# Fitting a nanobody to an SCP2 domain

A methionine stands on a helix of the target, an SCP2 domain-containing protein from an Actinomycetes bacterium, with aromatic and charged side chains nearby.

Target sequence: MKLLSDEWLAFVSEQAAALPRSEGASLVMQHVVSGSPSGKVQCWVELRDGELVDLAVGKRADATCTITWTYEDALAALRGADLDVAFMRGRLKLDGDYRSFMYDLRPVFASPEGQALLAAVRSVTED

Starting nanobody: QVQLVETGGGLVQAGGSLRLSCVASGGSFSIYAMGWFRQAPGKERDFVAGIFWESGSTYYQDSVKGRFTISRDNAKNTVYLQMNSLKPEDTAVYYCKAQIVYRDSPRDLHEVWGRGTLVTVSS

In silico complex, binder last:
């Protein structure tokens, strides 16, 4: 599956059903991704206490945090590149509620369920 | 409002050392992260080292790891770059970057850059 394709997003949504509750991990994050095979892609993800509420292609007017990066940087992150390194290098830009993204999501992705999600998505994602 | 001022650049021979300083001042703010970038002539600005302010966690470009050390003084809003075993390829203008939050807008992260300080390493 191509990263950020409709089938890719549907697979992510399915896998995210297993995510555990993580109190405080609530945000609407807007992703702005440049340099994809289709050019610029935007998608948003809503989490409520670590659980997926919804995700879709497009813009979300009430997004609380915007994450801006390239398609290649997003692929590298999925494959295990350190987000702190990406941020420090200026490869990942944050606008709005940066703390929810950088701190509140950490327990979600560090959990066994979060690691299983990343592994499953990584296994189906094309270069 | 927030300004970054770099000091400590200069001319040094290969194998030598320099210590860069960058002071953040102006207004009422807190620091989320600070770092150093460098730009050699005809090249893009490239990451050197960074530090998260609260945790003190540090990150380095591979080519400087083991030779350069980033540190901070919380009370002085100052970040340092200790550069040891300098090589001619380290010659560049070194820029300080800070990501700060103004106290009257605590959810908005702002990126601020210094004017740079020149480091020249002669062979």
């Amino acid at each position: 599956m191509k990263l950020l394709s409709d089938e890719w997003l549907a697979f992510v949504s399915e896998q995210a059903a297993a995510l555990p509750r993580s109190e405080g991990a609530s945000l609407v994050m807007q992703h702005v991704v440049s340099g994809s095979p289709s050019g610029k892609v935007q998608c948003w993800v809503e989490l409520r206490d670590g659980e997926l509420v919804d995700l879709a292609v497009g813009k979300r007017a009430d997004a609380t945090c915007t994450i801006t990066w390239t398609y290649e940087d997003a692929l590298a992150a999925l494959r295990g590149a350190d987000l702190d390194v990406a941020f420090m290098r200026g490869r990942l830009k944050l606008d709005g509620d940066y703390r929810s993204f950088m701190y509140d999501l950490r327990p979600v992705f560090a959990s066994p369920e979060g690691q299983a999600l990343l592994a499953a998505v990584r296994s189906v994602t094309e270069d | 409002q927030v300004q970054l001022v770099e000091t400590g650049g200069g001319l040094v021979q290969a194998g030598g050392s320099l210590r860069l300083s960058c002071v953040a001042s102006g207004g009422s703010f807190s620091i989320y992260a600070m770092g150093w970038f460098r730009q050699a002539p005809g090249k893009e600005r490239d990451f050197v080292a960074g530090i998260f302010w609260e945790s003190g966690s540090t990150y380095y470009q591979d080519s400087v790891k083991g030779r350069f050390t980033i540190s901070r003084d919380n009370a002085k809003n100052t970040v340092y770059l200790q550069m040891n075993s300098l090589k001619p390829e380290d010659t560049a203008v070194y820029y300080c970057k800070a990501q700060i939050v103004y106290r009257d807008s605590p959810r908005d992260l702002h990126e601020v850059w210094g004017r740079g300080t020149l480091v020249t390493v002669s062979s």

That methionine is the target's Met88, numbering sequentially along each chain. All structures and outcomes here come from computation, and none has been checked by experiment. Each mutant changes the nanobody and is compared with the baseline, the best design so far.

## Asparagine in place of Gly50

What is the verdict on asparagine at this framework position?

Prediction: Strongly detrimental.

Glycine only grazes the target's Met88, whereas asparagine rests against it and hydrogen-bonds to its backbone. These added contacts do not explain the loss, though there may be too little room for a polar side chain. Glycine stays.

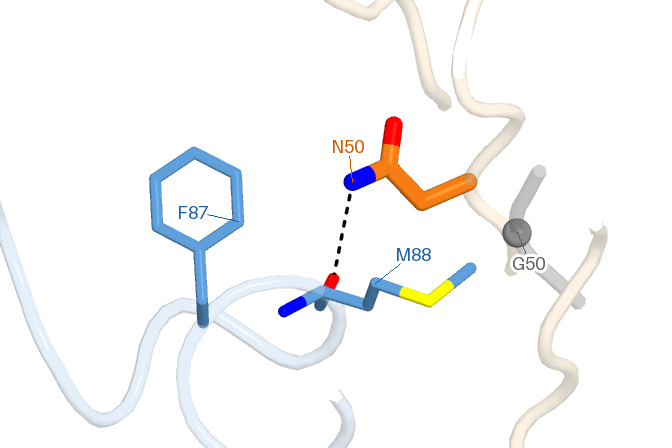
Asparagine (orange) in place of Gly50 (gray), with target Phe87 and Met88 (blue). These views use one predicted model apiece and draw its polar contacts as dashes; only those that persist from model to model count as bonds in the text.

## Phenylalanine in place of both Tyr32 and Pro106

How would you describe the impact of these phenylalanines on binding?

Prediction: Negligible, most likely.

In CDR1, Phe32 keeps tyrosine's contacts with the target's Phe87, Tyr98 and Tyr103 and adds Met102. In CDR3, Phe106 loses proline's faint contact with target Tyr98. Neither change is kept.

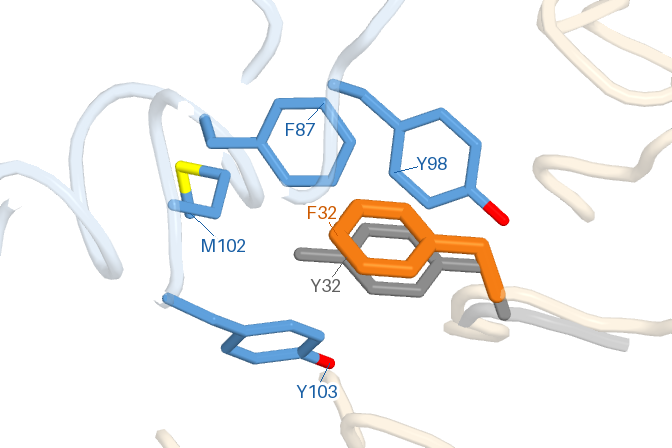
Phenylalanine in place of Tyr32, with target Phe87, Tyr98, Met102 and Tyr103.

## Proline in place of Val101

What does proline here in CDR3 do to complex formation?

Prediction: Complex formation is disfavoured.

Valine lies against the target's Tyr98, which proline scarcely reaches. Reduced nonpolar contact or a constrained loop could be responsible, and valine stays.

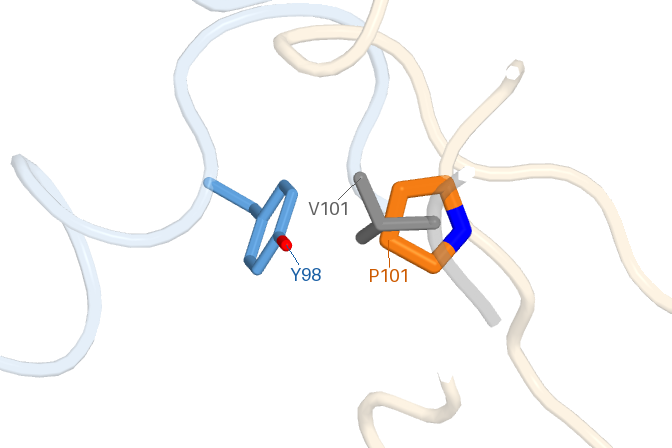
Proline in place of Val101, with target Tyr98.

## Leucine in place of Phe52

Does this CDR2 mutant weaken or strengthen the association?

Prediction: It weakens it greatly.

Phenylalanine spans the target's Asp84, Phe87 and Met88, while leucine retains only Asp84. The broad ring probably covers this helix better than a branched side chain can. The baseline stands.

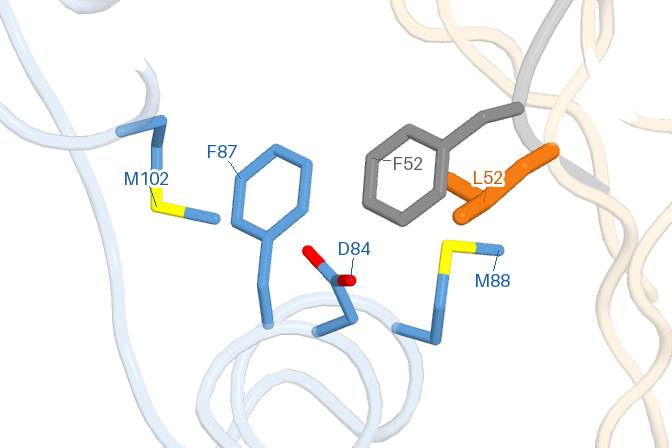
Leucine in place of Phe52, with target Asp84, Phe87, Met88 and Met102.

## Phenylalanine in place of Tyr59

Could removing this CDR2 hydroxyl boost binding?

Prediction: No, it likely reduces binding.

The ring still meets the target's Asp84, Val85 and Met88, but the hydrogen bond to Asp84 disappears, a plausible cost in this pose. The binder's Arg107 also trades its salt bridge with target Asp97 for a backbone hydrogen bond with Gly96. Tyrosine stays.

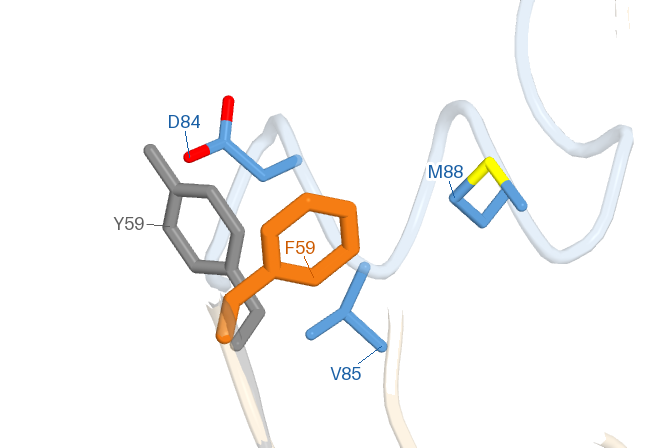
Phenylalanine in place of Tyr59, with target Asp84, Val85 and Met88 and the old binder overlaid on the new pose.

## Serine in place of Arg107

Does serine here in CDR3 cost anything in binding?

Prediction: No real cost; binding holds.

Arginine forms a salt bridge with the target's Asp97, while serine merely brushes Gly96, Asp97 and Tyr98. The bridge appears dispensable in this baseline, but with no gain, serine is not adopted.

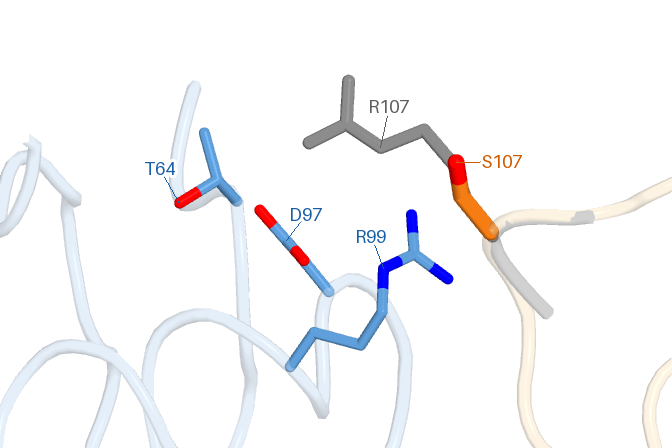
Serine in place of Arg107, with target Thr64, Asp97 and Arg99.

## Histidine in place of Tyr32, valine in place of Phe52

What is the verdict on this pair?

Prediction: Strongly detrimental.

Between them, the original rings touch the target's Asp84, Phe87, Met88, Tyr98 and Tyr103. The mutant cannot be placed reliably on the target, so its contacts are unknown. Both changes are dropped.

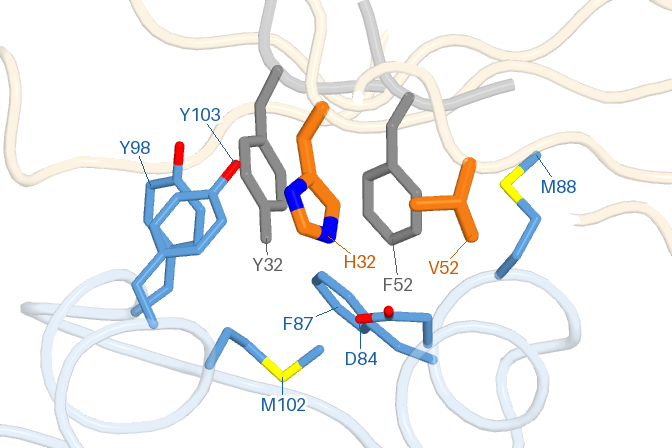
Histidine in place of Tyr32 and valine in place of Phe52, with target Asp84, Phe87, Met88 and Tyr98.

## Histidine in place of Tyr32, arginine in place of Pro106

How would you describe their joint impact on binding?

Prediction: Very negative, most likely.

Histidine keeps tyrosine's contacts with the target's Phe87, Tyr98 and Tyr103. Proline skims target Tyr98, while arginine finds no lasting partner. The contacts do not explain so large a loss, and neither change can be blamed alone. The baseline stands.

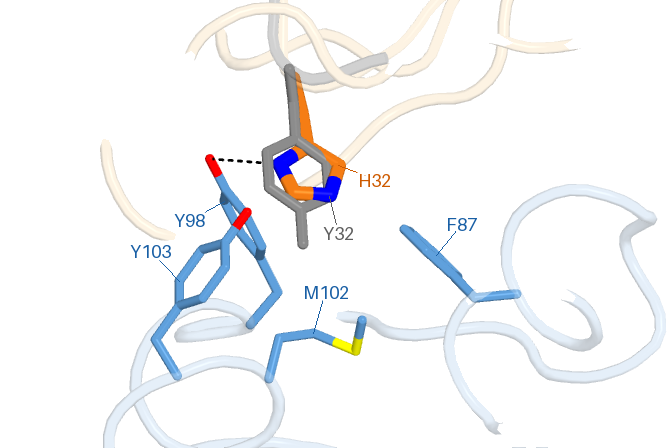
Histidine in place of Tyr32, with target Phe87, Tyr98, Met102 and Tyr103.

## Methionine in place of Phe52, glycine in place of Arg107

What do these changes do to complex formation?

Prediction: Complex formation is disfavoured.

Met52 keeps the target's Met88 but loses Asp84 and Phe87, and Gly107 gives up the bridge to target Asp97. The earlier single changes point toward the missing ring, although this mutant does not isolate it. Neither change is kept.

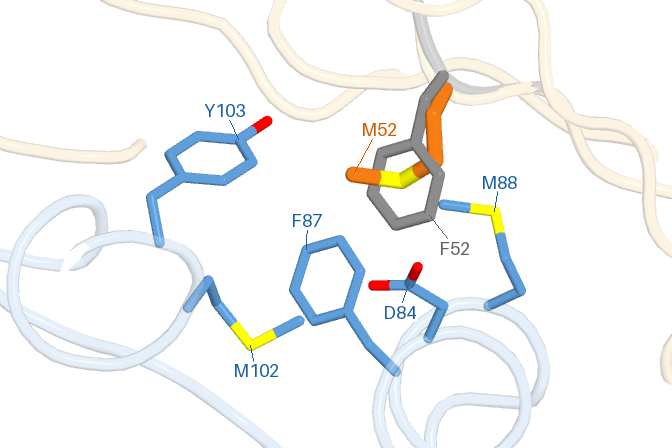
Methionine in place of Phe52, with target Asp84, Phe87 and Met88.

## Tyrosine in place of Leu109

Does this CDR3 mutant weaken or strengthen the association?

Prediction: It strengthens it.

Tyrosine preserves leucine's contacts with the target's Phe87 and Tyr98 and also reaches Leu94, hydrogen-bonding to that strand's backbone. A ring tipped with a hydroxyl seems to suit this mix of nonpolar and polar groups.

Elsewhere, the binder's Tyr32 leaves target Tyr98 and takes over from Tyr59 in hydrogen-bonding to target Asp84. The binder's Phe52 exchanges target Phe87 for Val85, and its Ala33 meets target Met88. This mutant becomes the baseline.

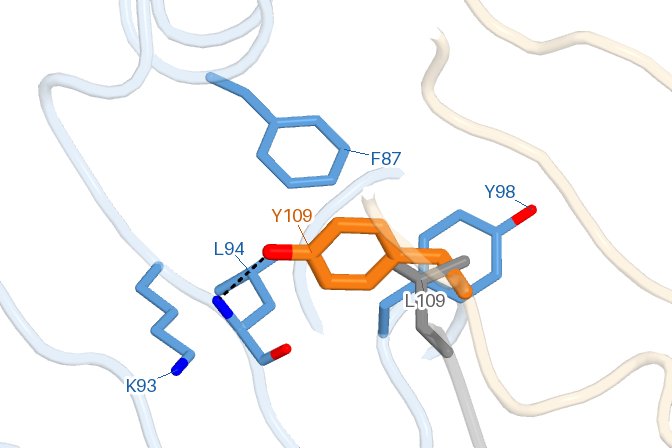
Tyrosine in place of Leu109, with target Phe87, Lys93, Leu94 and Tyr98.

## Arginine in place of Ser57, glycine in place of Asp108

Could this pair boost binding?

Prediction: Yes, it likely does.

In CDR2, serine has no stable partner, but arginine forms a salt bridge with the target's Asp82. Position 108 only grazes target Gly96 and Tyr98, before and after. The bridge may help, as may removing a negative charge near an acidic surface. Both changes enter the baseline.

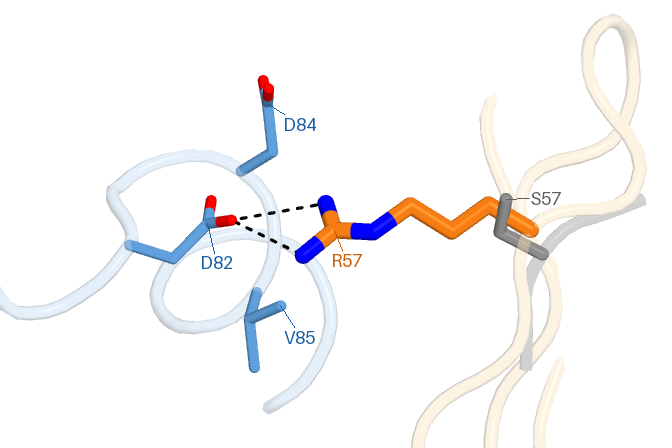
Arginine in place of Ser57, with target Asp82, Asp84 and Val85.

## Valine in place of Tyr32

Does valine here cost anything in binding?

Prediction: Yes, binding is weakened.

Valine keeps the target's Phe87 and adds Tyr98 but cannot hydrogen-bond to Asp84. Losing the ring and hydroxyl probably outweighs gains elsewhere, including a salt bridge from the binder's Glu54 to target Arg99. Tyrosine stays.

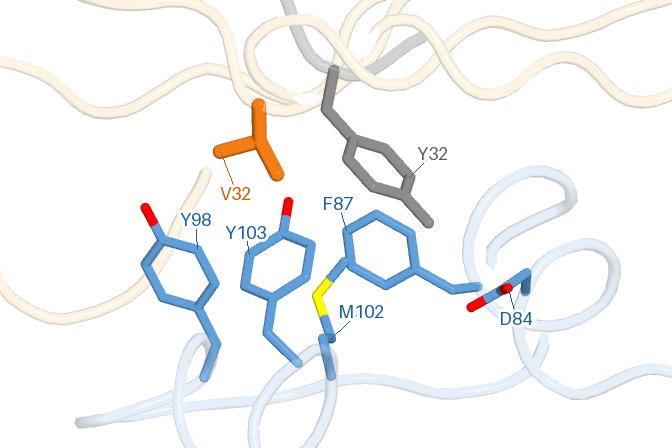
Valine in place of Tyr32, with target Asp84, Phe87 and Tyr98.

## Arginine in place of both Tyr59 and Pro106

What is the verdict on these arginines?

Prediction: Detrimental.

Tyr59 rests against the target's Val85 and Arg89. In a shifted pose, Arg59 forms salt bridges with target Asp82 and Asp84 but approaches the target's own Arg106. The binder's new Arg106 loses proline's light contacts, and its Tyr32 loses the hydrogen bond to target Asp84. Repulsion and rearrangement may outweigh the bridges. Both changes are dropped.

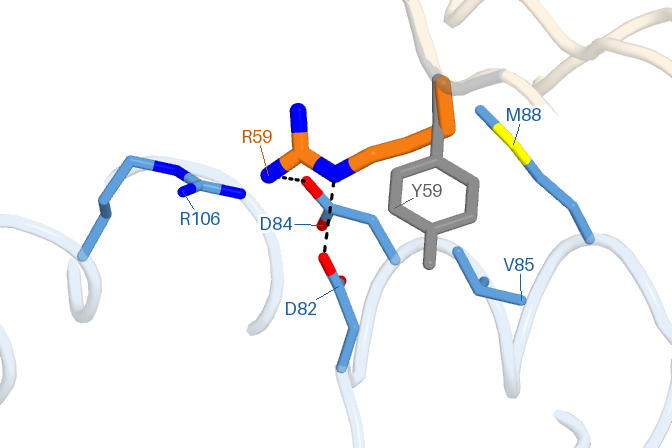
Arginine in place of Tyr59, with target Asp82, Asp84, Val85, Met88 and Arg106 and the old binder overlaid on the new pose.

## Leucine in place of Val101, tyrosine in place of Gly108

How would you describe the impact of these larger side chains?

Prediction: Negative, most likely.

Leucine meets the target's Tyr98 as valine does, and tyrosine settles against target Gly96, which glycine only skims. These contacts leave the loss unexplained. The baseline stands.

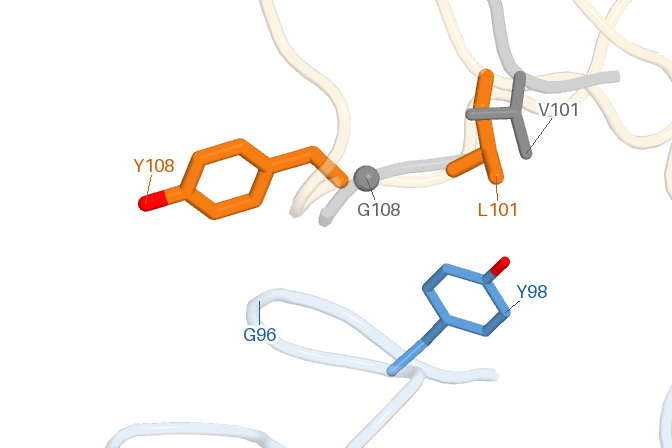
Leucine in place of Val101 and tyrosine in place of Gly108, with target Gly96 and Tyr98.

## Isoleucine in place of Gly108

What does isoleucine here do to complex formation?

Prediction: Complex formation is favoured.

Isoleucine makes firmer contact with the target's Gly96, while the binder's Arg107 gains contact with target Arg99 and a salt bridge to Asp104. Tyrosine also reaches Gly96, so the benefit may come partly from branched isoleucine shaping the loop. The change is kept.

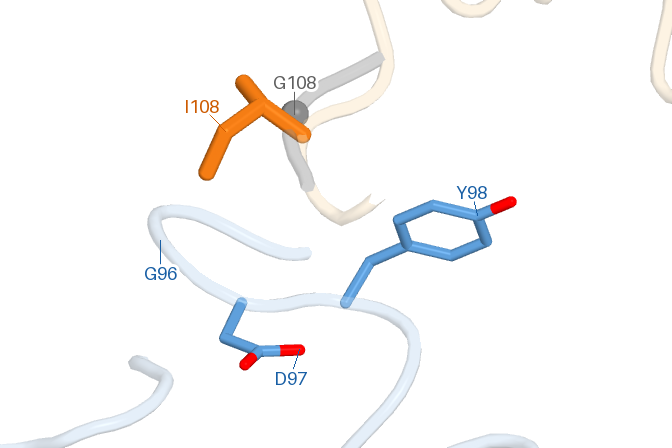
Isoleucine in place of Gly108, with target Gly96, Asp97 and Tyr98.

## What this target wants from a binder

The best design carries arginine in place of Ser57, isoleucine in place of Asp108 and tyrosine in place of Leu109. It is predicted to bind far better than the starting nanobody, with a confidently modelled interface.

Final sequence: QVQLVETGGGLVQAGGSLRLSCVASGGSFSIYAMGWFRQAPGKERDFVAGIFWESGRTYYQDSVKGRFTISRDNAKNTVYLQMNSLKPEDTAVYYCKAQIVYRDSPRIYHEVWGRGTLVTVSS

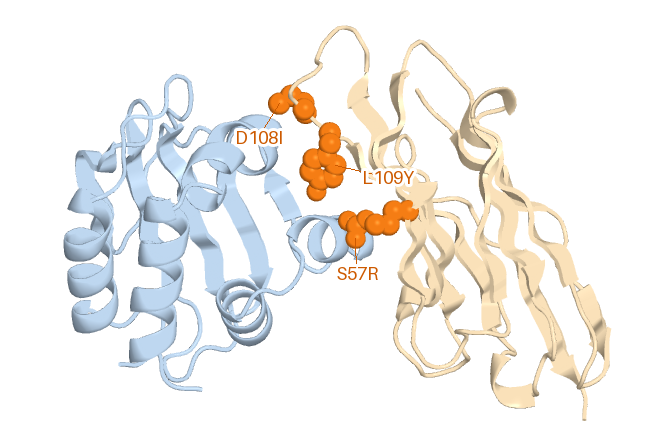
The final complex, with the target pale blue, the binder pale orange and side chains that differ from the start as orange spheres.

Over the target helix bearing Phe87 and Met88, the predictions favour aromatic binder residues: phenylalanine at 52 and tyrosine at 32 and 59, although phenylalanine at 32 is tolerated in an early pair. The framework's Phe37 and Phe47, never varied, meet target Arg89. Arginine at 57, introduced only in a pair, complements target Asp82.

In CDR3, they favour valine at 101 against target Tyr98, isoleucine at 108 against target Gly96, and tyrosine at 109 bonding to the backbone of target Leu94.

They argue against asparagine at 50, proline at 101, valine at 32 and giving up the ring at 52. An extra hydrogen bond or salt bridge does not by itself ensure better predicted binding, so weigh each against what moves around it.